The target is pyroglutamyl-peptidase I from Micrococcales.

Target sequence: MSTILLTGFAPFDGAERNPSGDTVAAVASGYDGPHRLIAATLPVSFAGAAAHLHALVAEHGPDAVVATGLAGGSDRVAVERVGVNLMDARIPDNDGAQPIDVPSEPGGPAARFATLPVKRIVSVLEEEGIPARASLSAGSYVCNHVLYTALGASRPHVPTGFVHLP

Starting nanobody (both chains are numbered sequentially, with no antibody scheme): QVQLQESGGGLVQAGGSLRLSCAASGTISSFLYNGWYRQAPGKEREFVAAISSGGITSYADSVKGRFTISRDNAKNTVYLQMNSLKPEDTAVYYCAVVARDVRRGRSDAYWGQGTQVTVSS

The two are predicted to dock like this:
Amino acid sequence: MSTILLTGFAPFDGAERNPSGDTVAAVASGYDGPHRLIAATLPVSFAGAAAHLHALVAEHGPDAVVATGLAGGSDRVAVERVGVNLMDARIPDNDGAQPIDVPSEPGGPAARFATLPVKRIVSVLEEEGIPARASLSAGSYVCNHVLYTALGASRPHVPTGFVHLP
Amino acid sequence: QVQLQESGGGLVQAGGSLRLSCAASGTISSFLYNGWYRQAPGKEREFVAAISSGGITSYADSVKGRFTISRDNAKNTVYLQMNSLKPEDTAVYYCAVVARDVRRGRSDAYWGQGTQVTVSS
């Protein structure tokens, strides 16, 4: 039995729902597989999402971390390959923070590669008729910040990554 | 390597205020976040507030406008000012710090033992 941490986002900017949070909740309620699934929602905020993600990783010691978020206007699943050490927000987050050209982690590496089996995940999704792709940019908003953070918080050899949902 | 001590909890009537403090001791090589979490009986631990090393703050929706997180870098102390307290704020409040281990290139979270806050109607 392995422990899997699966995260989505809370509603953003007055929206009633966020599809990634709804998806994570639905998976958690319906999952009957062999692993222990820990489902959580992260706030749409730079400091809050990062701090909460660290807390979840420390509390549960997961064997895999899969964070998710909505890619508005996308027609397919994007399995992210890299988190970059950057916060460059075009709009404020839910707490009013709008960092511009600020590192996600001062003193950290410029980028961290996802450790999920990205290409295999894309292949499996496409075999199931779900359009998917590997992506080299998770943006520079809260989603990228979560990906970069998760990769720094995870223990060595823990598969960790981010999946953008259409 | 880091030890956290919360203080300032207690019993207060609804509408009242409390200020929690969390002092860190030991060596912190690369501070990233301080946070406050709470756990009520029979419930999961929930996020309350966080502050980054750059001063970016975040709050749970249930406490926005009532709680304020702040940090005194010189004292290695984080605070949670709690105003307009409600019975539903009753919980054990935990302080956390996230620090990067420069040698390993990873980050770790450290927790305090918790302080009880009880809000009576």

All structures and outcomes here are computed predictions, not laboratory measurements.

The first variant combines V102R and D108T, at CDR3 positions that make no lasting contact with the target. Predicted binding is essentially unchanged, so the starting design remains the reference. Neither new side chain finds a partner, which probably explains the indifference, although binder Ser107 picks up a hydrogen bond to target His54.

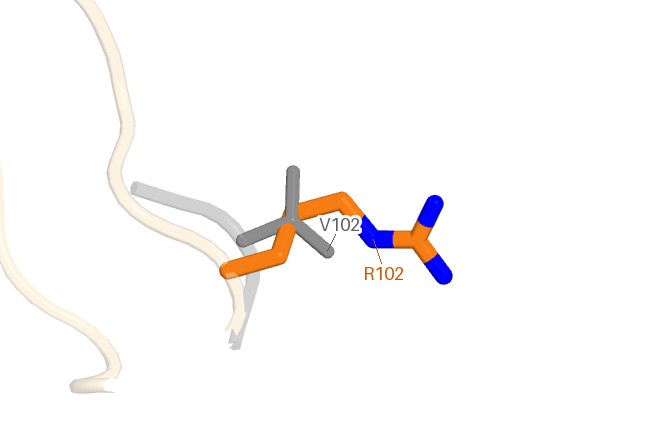
V102R, with the old side chain gray and the new one orange; target residues, blue in these close-ups, are too distant to appear. These views use one predicted model apiece and draw its polar contacts as dashes; the text counts only contacts that most of the models share.

Next come I56T and R106Y. In CDR2, Ile56 rests against target Ala47 and Pro99, while Arg106 in CDR3 lies along target Arg155 and Pro156. This pair is predicted to diminish binding. Thr56 reaches only Ala47. Tyr106 removes the pairing of positive charges and adds contact with target Ser154, but the binder's Phe47 and Trp111 slip off target Gly48 and Ala55. That lost packing may outweigh any electrostatic relief.

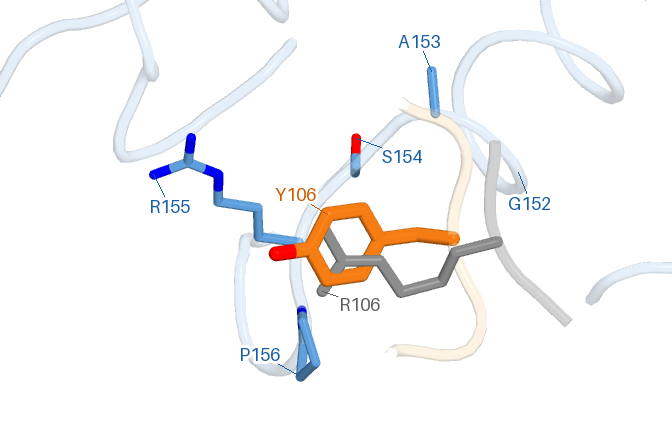
R106Y beside target Ser154, Arg155 and Pro156.

Another variant carries S58N, Y59V and A109L. Ser58 hydrogen-bonds to target Ser45, Asp95 and the Gly48 backbone, the backbone of Tyr59 bonds to Asp95, and Ala109 only grazes target His54 and Ala58. The variant is predicted to bind more weakly. Asn58 keeps the Ser45 and Asp95 bonds and Leu109 meets target Ala55 and Ala58, but the backbone bond at 59 disappears, as does the one from binder Lys64 to target Asn94. The polar network around Asp95 seems easily disturbed.

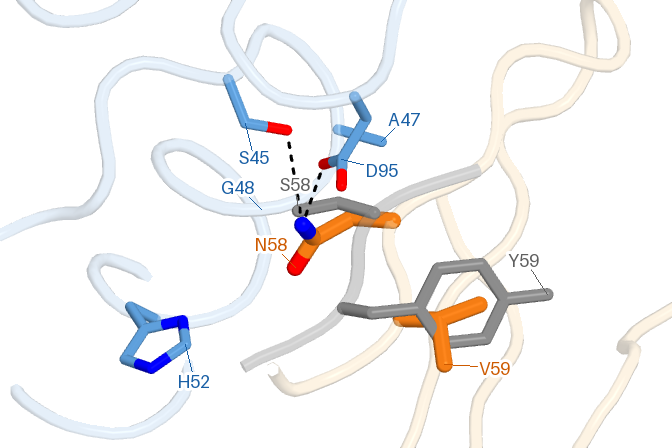
S58N and Y59V near target Ser45, Gly48 and Asp95.

Y33F, A50W and S52F are tested together. Tyr33 in CDR1 covers target Ala47, Ala50 and Ala51 and hydrogen-bonds to target His145. The binder's own Ala50 just brushes Ala47 and Ala51, and its Ser52 has no consistent partner. Predicted binding falls sharply, and the complex cannot be modelled reliably. Phenylalanine lacks the hydroxyl for His145, and the added rings may crowd the helix, but these effects cannot be separated.

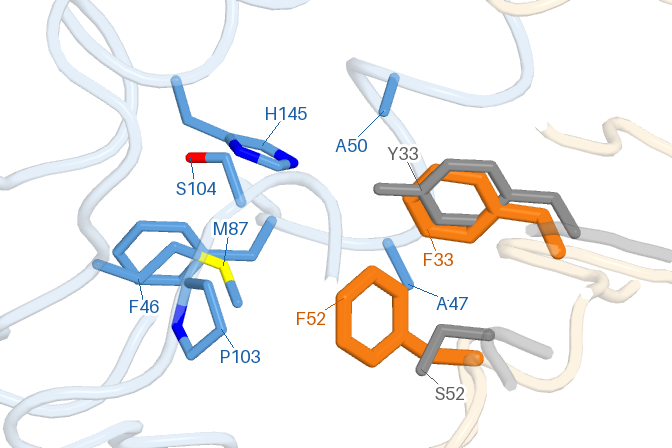
Y33F and S52F with target Phe46, Ala47, Ala50 and His145.

V98E and S107Y both alter CDR3, where Val98 leans on target His54 and Ser107 hydrogen-bonds to the backbone of target Gly152. The result is predicted to bind far more weakly, with no dependable placement on the target. Burying a charge at 98 could be costly, as could forcing a ring into the space of a serine.

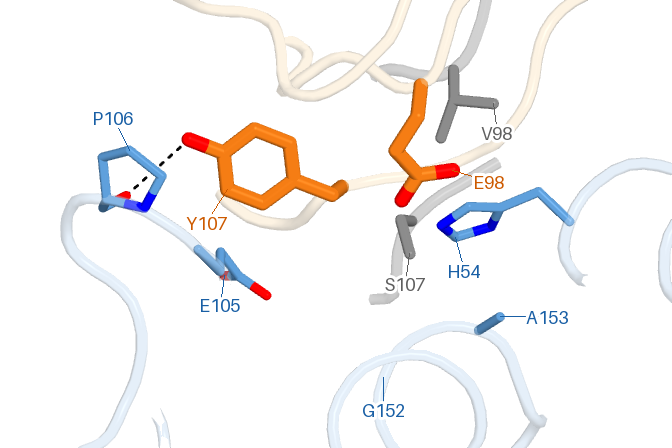
S107Y and V98E near target His54, Gly152 and Ala153.

Y59S, V98T and R106P change binder residues that touch target Asp95, His54 and the Arg155–Pro156 stretch, respectively. Together they are predicted to diminish binding. Ser59 and Thr98 keep the old contacts, and Pro106 meets target Ser154 and Arg155, but the binder shifts. Its Arg100 loses a hydrogen bond to target Gly107, and its Ser107 loses the backbone-to-backbone bond with target Gly152. Proline may restrict the loop shape these bonds need.

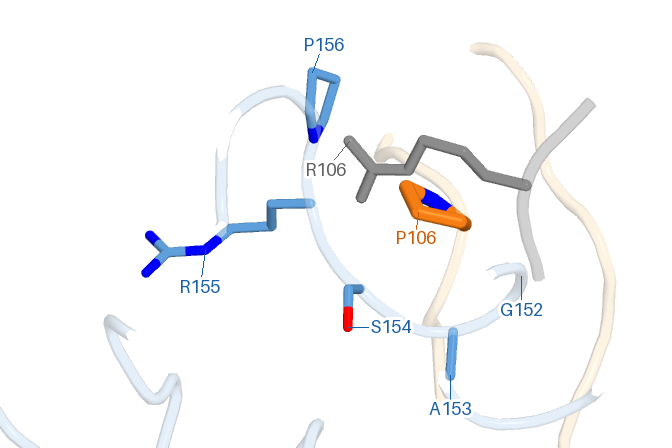
R106P alongside target Ser154, Arg155 and Pro156.

The next set is L32K, S58N and S107T. Leu32 in CDR1 sits against target Glu105, Ser58 bonds to target Ser45, Gly48 and Asp95, and Ser107 holds target Gly152. A much weaker interaction is predicted, and no trustworthy arrangement emerges. Lysine near a glutamate looks attractive on paper, but it gives up leucine's branched hydrophobic surface. Any of the three mutations could contribute.

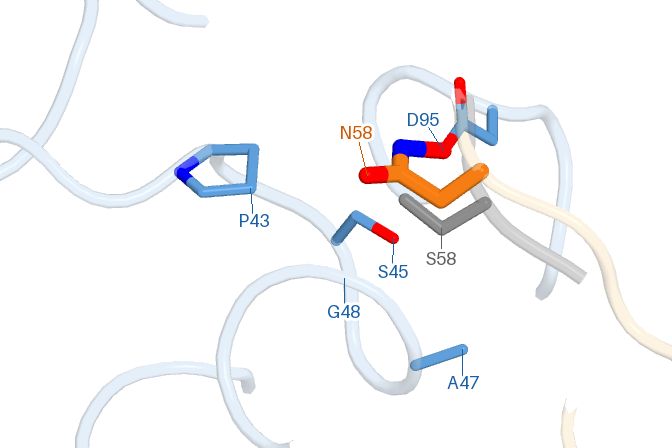
S58N among target Ser45, Ala47, Gly48 and Asp95.

A50I and S58I put isoleucines into CDR2, replacing the alanine that skims target Ala47 and Ala51 and the serine that bonds to target Ser45, Gly48 and Asp95. This is predicted to diminish binding greatly. Ile50 now presses on both alanines, but Ile58 touches Ala47 and Asp95 without hydrogen bonding, and binder Tyr59 loses its bond to Asp95. Extra hydrophobic contact apparently cannot pay for leaving those polar groups unsatisfied.

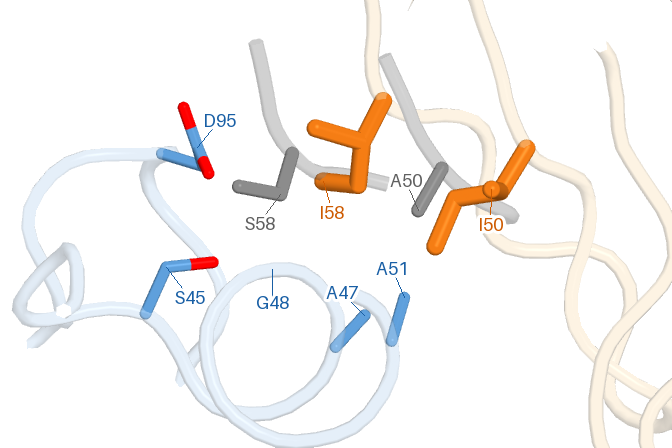
S58I and A50I facing target Ser45, Ala47, Ala51 and Asp95.

S53Y and V98L enlarge a CDR2 serine at the fringe of target Pro106 and the valine on target His54. The variant is predicted to bind much more weakly. Tyr53 gains nothing and Leu98 still contacts His54, while binder Arg100 loses its bond to target Gly107 and ends up near the positively charged target Arg112. The longer leucine may be nudging CDR3 out of place.

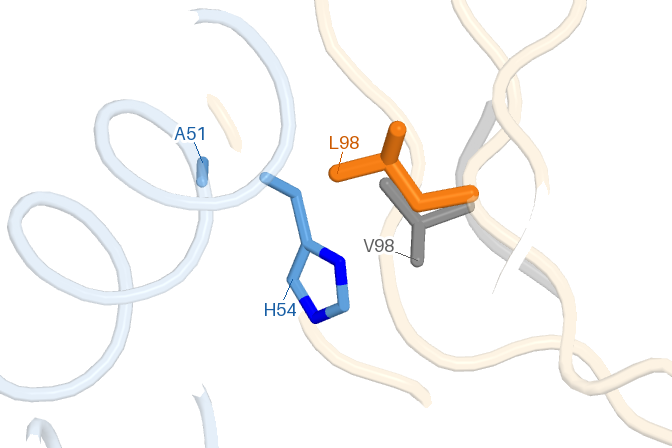
V98L next to target Ala51 and His54.

Y33N is then paired with S58I, removing the ring that spans the target's Ala47, Ala50 and Ala51 and bonds to its His145, along with the hydroxyl beside target Ser45 and Asp95. Predicted binding drops steeply, leaving no credible model of the complex. Asparagine is probably too short to do tyrosine's job, though S58I already appeared in a much weaker variant.

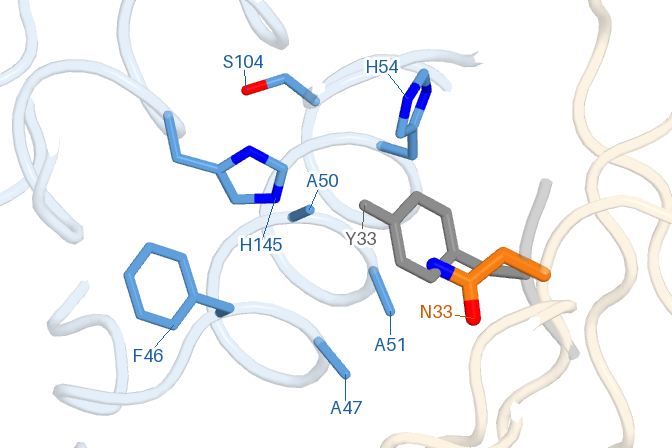
Y33N, overlaid on the earlier design's pose, with target Ala47, Ala50, Ala51 and His145.

A99E and S107T return to CDR3, where Ala99 has no stable target contact and Ser107 bonds to target Gly152. This combination is predicted to boost binding, and it becomes the reference. Thr107 keeps the Gly152 bonds, adds one to the backbone of target Ala153, and both touches and hydrogen-bonds to target His54. Binder Gly105 gains a backbone bond to target Arg112, although Ser58 loses its bond to target Gly48.

Threonine keeps serine's hydroxyl and adds a methyl group, which plausibly fills the space by His54. Glu99 stays off the target but could influence the loop, so the credit is shared. The earlier loss with S107T probably owes more to the mutations accompanying it.

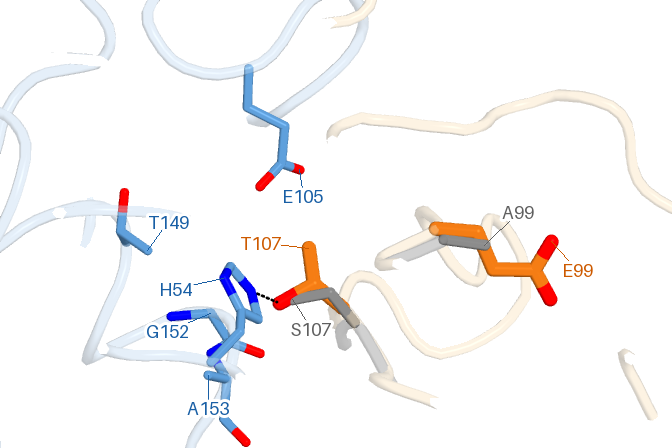
S107T and A99E near target His54, Gly152 and Ala153.

On this reference, L32K and I56T replace the leucine against target Glu105 and the isoleucine against target Ala47 and Pro99. The pair is predicted to bind far more weakly. Lys32 forms no salt bridge with Glu105 and merely grazes target His54, while Thr56 loses contact. Binder Tyr33 and Arg100 also lose their bonds to target His145 and Gly107, suggesting that Leu32 may help position them.

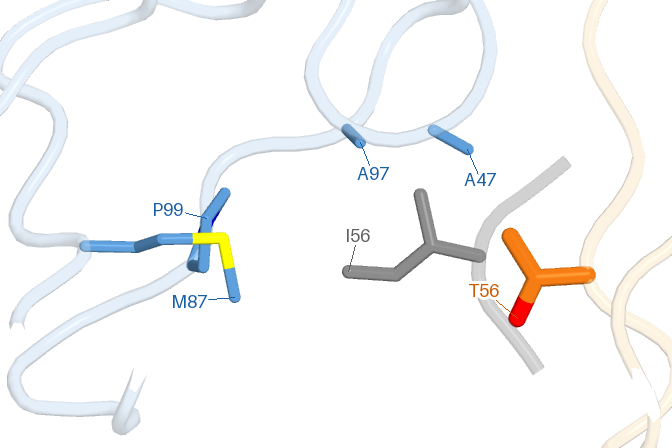
I56T with target Ala47, Ala97 and Pro99.

V98P and A109Y change binder residues that both rest on target His54 in the reference. They are predicted to diminish binding substantially. Pro98 still touches His54 and Tyr109 spreads across target His54, Ala55 and Ala58, but binder Arg100 leaves target Gly107 and bonds to target Gly152 instead. Either the proline or the bulky ring could be rearranging CDR3.

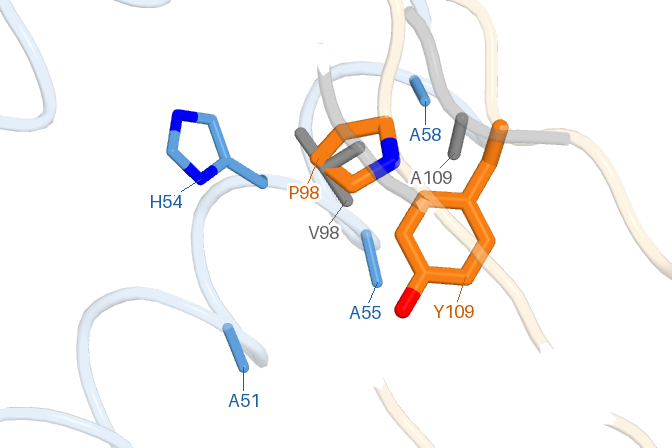
A109Y and V98P by target His54, Ala55 and Ala58, with the old binder overlaid on the new pose.

L32K, N34H and R106T affect the leucine on target Glu105, a CDR1 asparagine with no regular target contact, and the arginine along target Arg155 and Pro156. Binding is predicted to be much weaker, and the binder's position is uncertain. Every variant containing Lys32 has fared very poorly, making it a likely cause, although it is never tested alone.

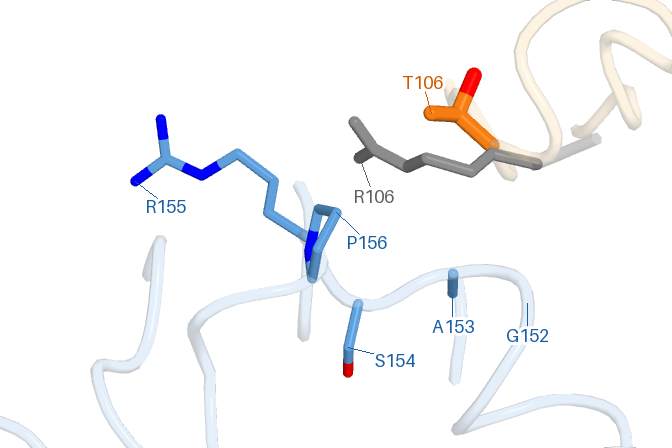
R106T, overlaid on the earlier design's pose, near target Ser154, Arg155 and Pro156.

S30R, N34H and I56T combine changes at two CDR1 positions that stay off the target with replacement of the isoleucine on target Ala47 and Pro99. This variant is predicted to bind more tightly and takes over as the reference. Arg30 and His34 make no persistent contacts, Thr56 only brushes target Ala47 and Ala97, and binder Phe47 extends to target Pro43. These contacts do not explain the gain well. They do suggest that packing at 56 is dispensable, and that I56T and N34H need not have caused the earlier losses.

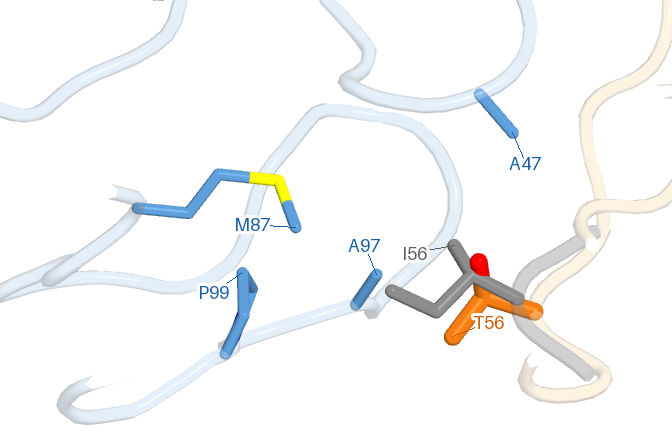
I56T in the vicinity of target Ala47, Ala97 and Pro99.

That variant is the best overall. It carries S30R, N34H, I56T, A99E and S107T and is predicted to bind far more tightly than the starting nanobody, with a confidently modelled interface.

Final sequence: QVQLQESGGGLVQAGGSLRLSCAASGTISRFLYHGWYRQAPGKEREFVAAISSGGTTSYADSVKGRFTISRDNAKNTVYLQMNSLKPEDTAVYYCAVVERDVRRGRTDAYWGQGTQVTVSS

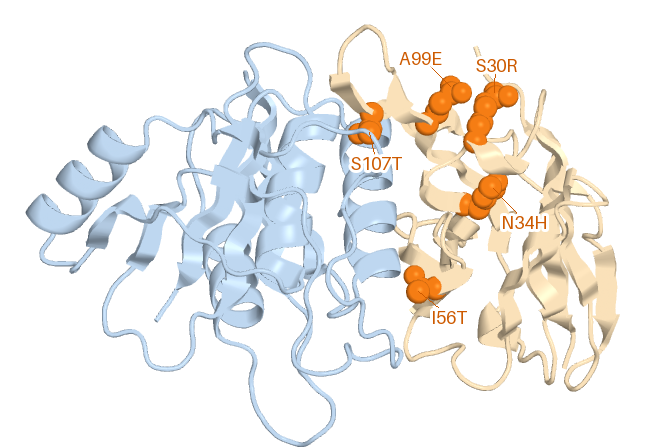
The final complex, with the target pale blue, the binder pale orange and the mutated side chains as orange spheres.

The predictions favor a binder that covers the target's alanine-rich helix with aromatic side chains. Binder Tyr33 lies over Ala47, Ala50 and Ala51 and reaches His145, while framework Tyr37, Phe47 and Trp111 cover the stretch from Gly48 to Ala55. At one edge, the target's Ser45, Asn94 and Asp95 call for polar partners: a small hydroxyl at binder position 58, the backbone of 59, and Lys64, which forms a salt bridge with Asp95.

Around target His54, the models prefer compact side chains, namely the binder's Val98, Ala109 and Thr107, whose hydrogen bonds also secure target Gly152 and Ala153. Target Glu105 is best served by hydrophobic contact from binder Leu32 and a salt bridge from Arg100, which also bonds to the backbone of target Gly107.

The predictions argue against lysine at binder position 32, a hydrophobic residue at 58, bulk at 50, 107 or 109, and replacing Tyr33, Val98 or Arg106. Since all of these were tested in combinations, they are trends rather than isolated effects. New contacts tend to accompany weaker predicted binding when they come at the expense of Phe47's packing on target Gly48 or Arg100's bond to target Gly107.